The target is the ribonuclease P protein component from Planctomycetota.

Target sequence: MTQFLFPKFRHLRKAGEFQHVYGLRQRAGDSHLLIFAAANSHPYTRIGLSVSKKHGNAVTRQRIKRLMREAFRLSQHEIPGGLDLILIPRQDSGAGLEDYQTSLLRLSRKLARRLLPEIRDEDGRPAAQGNSREGG

Starting minibinder: QEENMSPEEKKKNRLFDLYIIKFLALLKLFIAKEARKGKKVSWATQEEYWHEFGAAVEKGTAKEFVDEFEKFVDKVQ

All structures here are computer models, and every effect on binding is predicted by scoring them, not measured.

The first variant carries Glu47→Met, in the binder's second helix, and is favored by the calculation. The glutamate only grazes target Phe18, whereas methionine packs against both Phe18 and Ala15. A flexible hydrophobic side chain probably suits this nonpolar patch better than a carboxylate does. Although binder Asp17 loses its salt bridge to target Arg25, this variant becomes the incumbent, the design to build on and compare against.

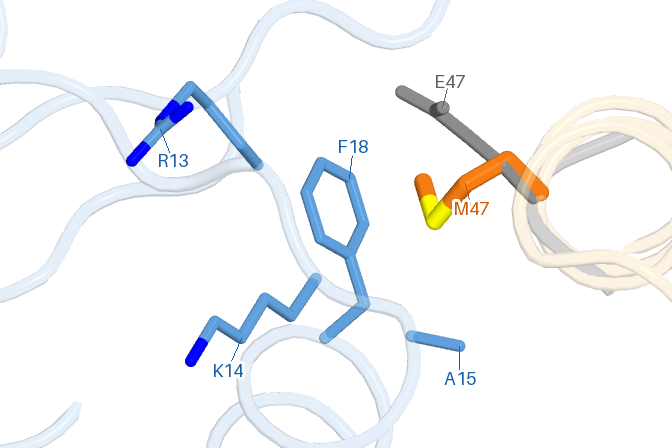
Glu47→Met beside target Arg13, Lys14, Ala15 and Phe18, with the old side chain gray, the new one orange and target residues blue. Each close-up shows one of several predicted models, with close polar atoms joined by dashes; the description keeps to bonds found in a majority of the models.

With Ile20→Arg, in the binder's first helix, predicted affinity is far lower. Isoleucine rests against target Tyr22, and the arginine variant cannot be placed reliably on the target. Putting a long cation at a hydrophobic contact, close to target Arg25, is a plausible cause. Ile20 stays.

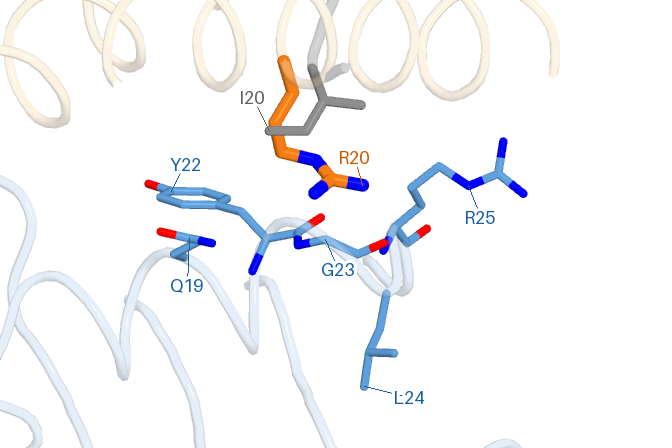
Ile20→Arg laid onto the incumbent's pose, near target Gln19, Tyr22 and Arg25.

Ala55→Ile, in the second helix, is far inferior by the score. The small alanine sits against target Lys54. With isoleucine the binding mode becomes uncertain, so it is only an inference that the site lacks room for a bulky, branched side chain.

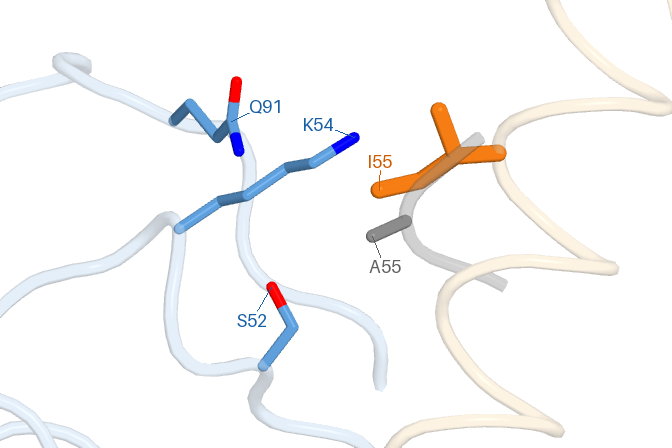
Ala55→Ile with target Ser52, Lys54 and Gln91.

Arg14→Leu leaves predicted affinity about the same. Neither side chain makes a lasting contact with the target from this first-helix position, which may be why removing the charge matters so little. The incumbent keeps its arginine.

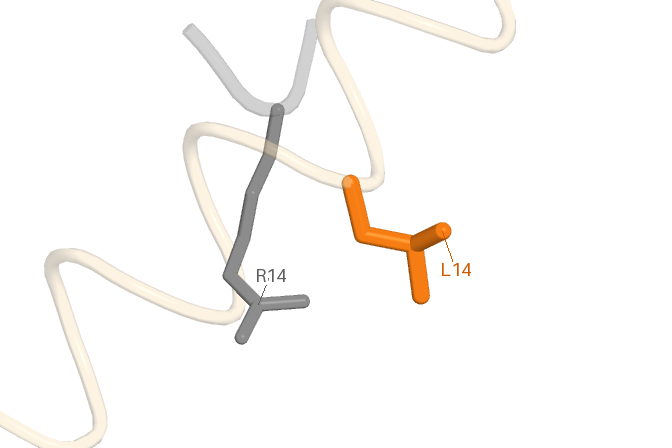
Arg14→Leu, with no target residue close enough to draw.

The calculation strongly disfavors Glu58→Asp, in the second helix. The incumbent's glutamate packs against target Ile88 and Arg90, forms a salt bridge with that arginine and hydrogen-bonds to target Gln91. Aspartate keeps the charge but is one methylene shorter, and no dependable complex emerges. This suggests that charge is not enough without reach.

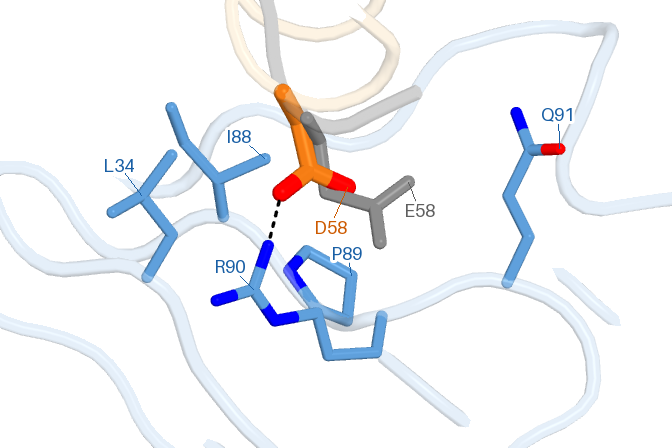
Glu58→Asp among target Leu34, Ile88, Arg90 and Gln91.

At the same position, Glu58→Asn gives much lower predicted affinity than the incumbent. Again the binder's placement is unresolved. Asparagine can form hydrogen bonds, but it is short and neutral, and presumably cannot replace the glutamate's pairing with target Arg90.

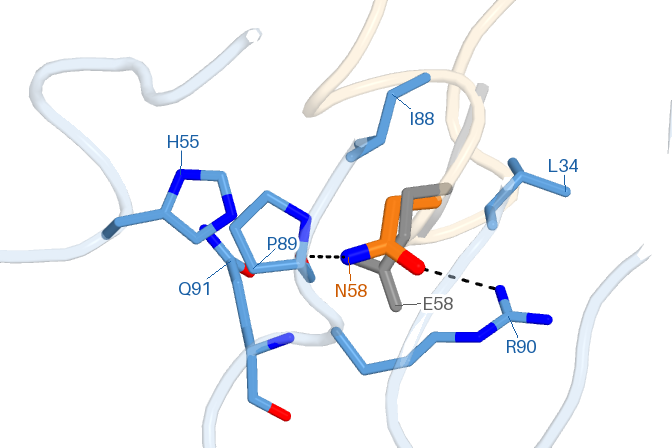
Glu58→Asn among target Leu34, His55, Ile88, Arg90 and Gln91.

Glu52→His, also in the second helix, is far inferior by the score. Glutamate brushes target Ser52, Lys53 and Lys54, while histidine retains only a faint contact with Ser52. Elsewhere, binder Asn13 loses its packing and backbone hydrogen bond with target Arg27, and binder Lys12 no longer sits near the like charge of target Arg90. Such light local contacts hardly explain so large a drop, though the acid may help through attraction to the nearby target lysines.

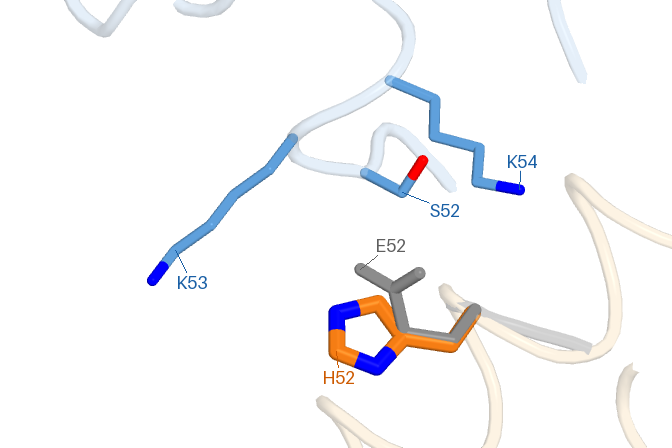
Glu52→His next to target Ser52, Lys53 and Lys54.

The calculation is essentially indifferent to Glu34→Met. This first-helix position has no consistent target contact with either residue, so the added hydrophobic surface has no evident partner. The mutation is not carried forward.

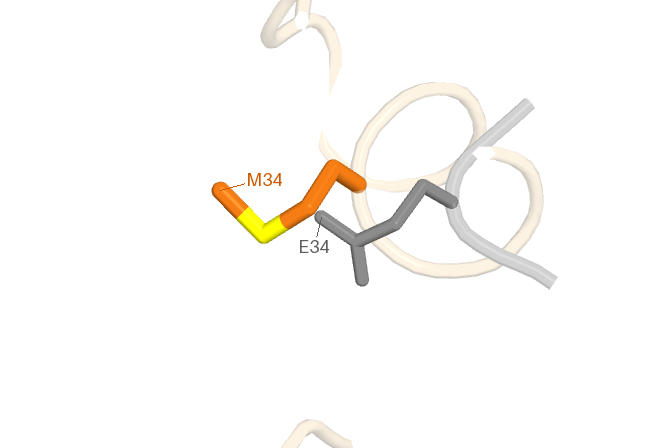
Glu34→Met, with no target residue within drawing range.

Predicted affinity is lower for Leu24→Lys, in the first helix. Both side chains lie against target Gln19, and the variant also separates binder Lys12 from target Arg90, so the contacts offer no clear reason. One possibility is the cost of partly burying a positive charge against an already basic surface. Leu24 is retained.

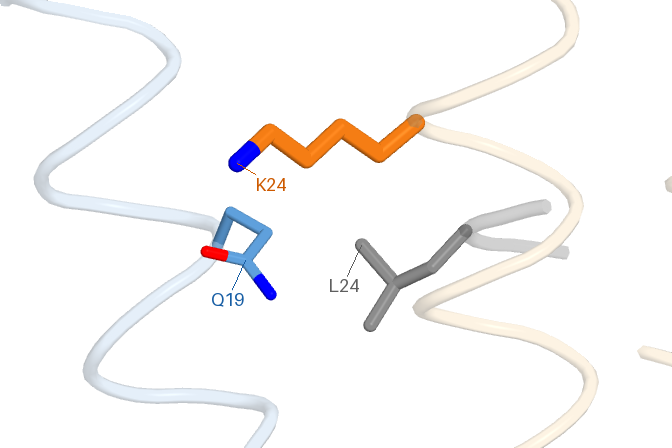
Leu24→Lys beside target Gln19.

Glu58→Arg is heavily disfavored by the calculation. Where glutamate pairs with target Arg90, this variant offers a bulkier group of the same charge as that arginine, and it yields no trustworthy bound structure. Taken with the aspartate and asparagine variants, this implies that binder position 58 needs both the length and the negative charge of glutamate.

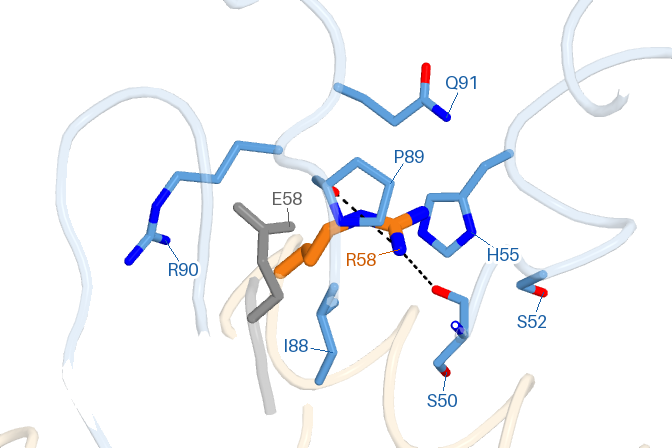
Glu58→Arg with target Ser50, His55, Ile88, Arg90 and Gln91.

Trp50→Leu, in the second helix, is far superior by the score. Leucine contacts the same target residues as tryptophan: Ala15, Phe18, Gln19 and Tyr22. The differences appear along the binder's first helix, where Ile20 gains packing with target Phe36, Ile21 with target Arg25, and Leu24 with target Tyr22. Meanwhile, binder Asn13 loses its contacts with target Arg27, and binder Lys12 is no longer close to target Arg90. A reasonable reading is that leucine fills the patch adequately, and its smaller size lets the neighboring helix settle onto the target. This variant, carrying Met47 and Leu50, is the new incumbent.

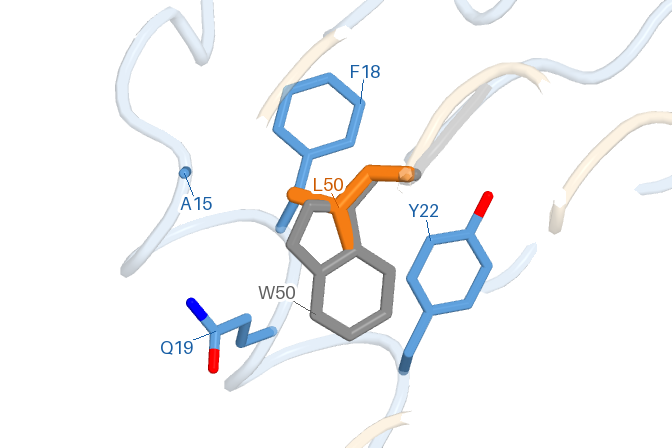
Trp50→Leu against target Ala15, Phe18, Gln19 and Tyr22.

Phe16→Thr, in the first helix, gives higher predicted affinity. The incumbent's phenylalanine only skims target Arg27, while threonine packs against it. Binder Asn13 also regains its backbone hydrogen bond to that arginine, although binder Ala55 loses contact with target Lys54. A small polar residue may fit beside the charged arginine more easily than an aromatic ring does. Thr16 joins the incumbent.

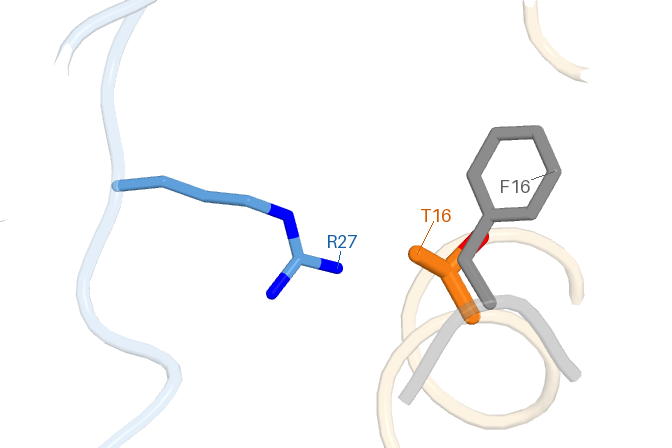
Phe16→Thr beside target Arg27.

Gln1→Asp is about level with the incumbent by the score. The residue lies in a loop at the binder's N-terminus, and neither version engages the target steadily. An extra negative charge here seems to offer nothing, and Gln1 stays.

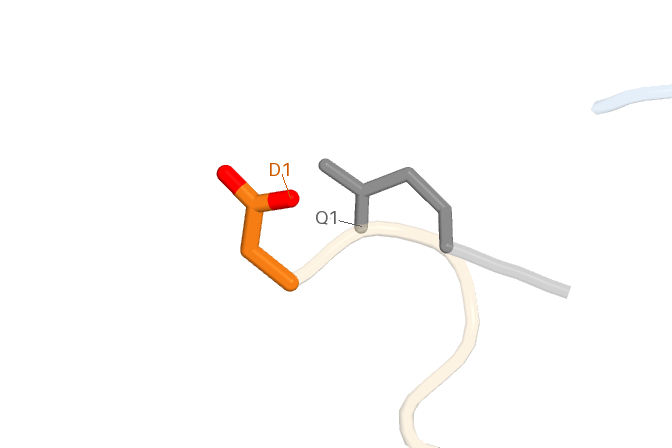
Gln1→Asp, with the old binder laid onto the new pose and no target residue near enough to draw.

With His51→Leu, in the second helix, predicted affinity is roughly unchanged. Histidine packs against target Phe18, Ser50 and Ser52 and hydrogen-bonds to Ser50, whereas leucine keeps only the packing with the serines. Binder Glu52 also loses a hydrogen bond to the backbone of target Lys53. New contacts from binder Met47 to target Lys14 and from binder Ala55 to target Lys54 may offset these losses. The incumbent keeps His51.

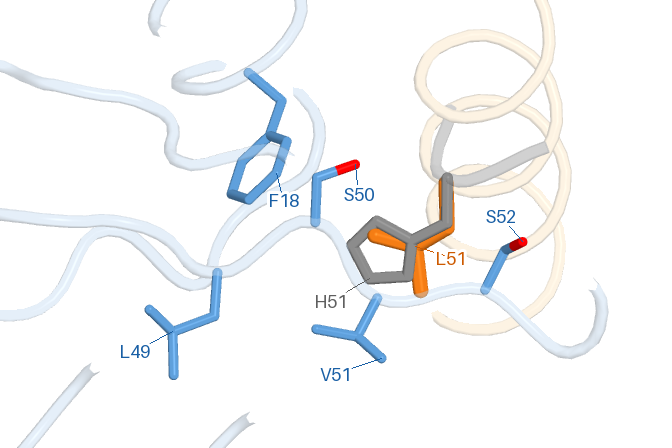
His51→Leu with target Phe18, Leu49, Ser50, Val51 and Ser52.

Asp17→Trp, in the first helix, is strongly disfavored by the calculation. Aspartate lies against target Arg25 and forms a salt bridge with target Arg27, and the tryptophan variant has no well-defined binding mode. The lost charge, the added bulk or both could be responsible.

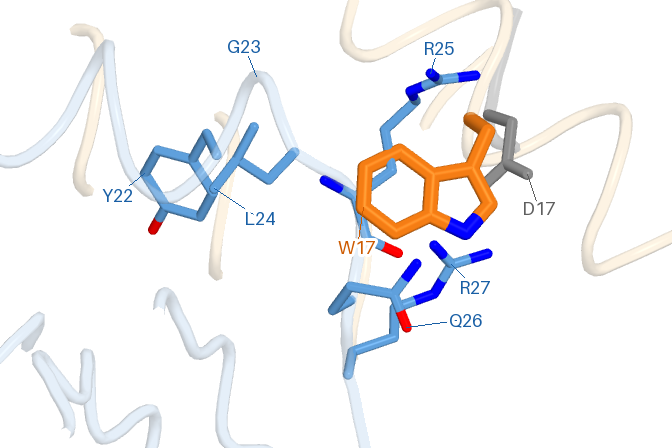
Asp17→Trp laid onto the incumbent's pose, near target Tyr22, Arg25, Gln26 and Arg27.

Leu27→Ile is neither superior nor inferior by the score. Leucine packs against target Gln19 from the first helix, while its isomer makes only glancing contact, and binder Leu50 loses its packing with target Phe18. These shifts appear to be tolerated, but the mutation is not kept.

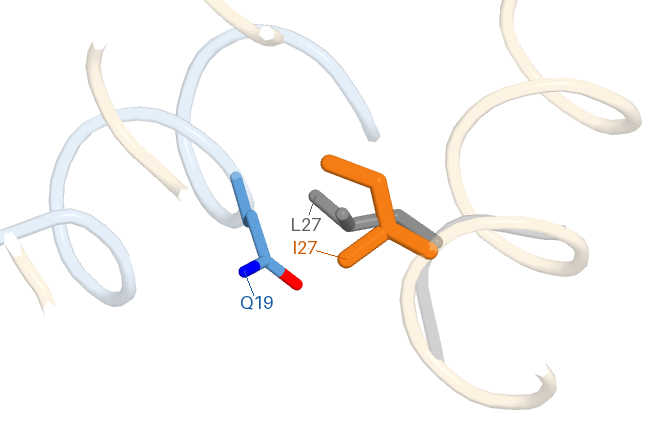
Leu27→Ile beside target Gln19.

The best design overall combines Glu47→Met, Trp50→Leu and Phe16→Thr. Its predicted affinity is far higher than that of the starting design, and its interface is modelled with confidence.

Final sequence: QEENMSPEEKKKNRLTDLYIIKFLALLKLFIAKEARKGKKVSWATQMEYLHEFGAAVEKGTAKEFVDEFEKFVDKVQ

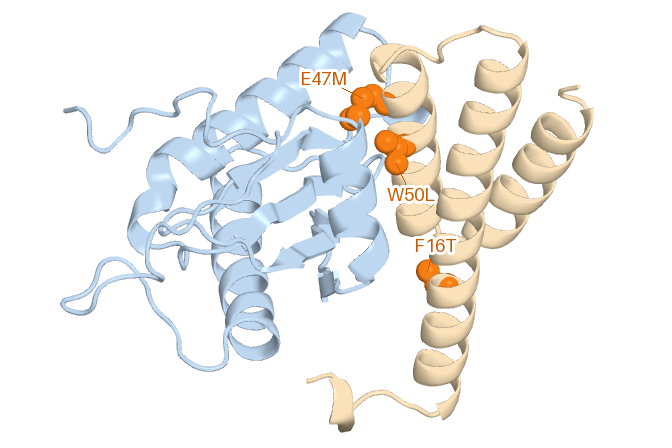
The whole final complex, with the target pale blue, the binder pale orange and the side chains that differ from the start as orange spheres.

Against this target, the predictions favor medium-sized hydrophobic side chains over the helical patch formed by target Ala15, Phe18, Gln19 and Tyr22. Binder Ile20, Leu24, Met47 and Leu50 supply them, with leucine much preferred to tryptophan at position 50. Around that core, they favor acids facing the target's basic residues: binder Asp17 at target Arg27, a full-length Glu58 at target Arg90 and Gln91, and Glu52 near target Lys53. Smaller residues do better at binder positions 16 and 55, namely threonine and alanine.

The calculation argues against positive charges at binder positions 20, 24 and 58, against shortening Glu58, and against trading Asp17 or Glu52 for the ring-bearing residues tried. The mutations tested at binder positions 1, 14, 27, 34 and 51 make little predicted difference.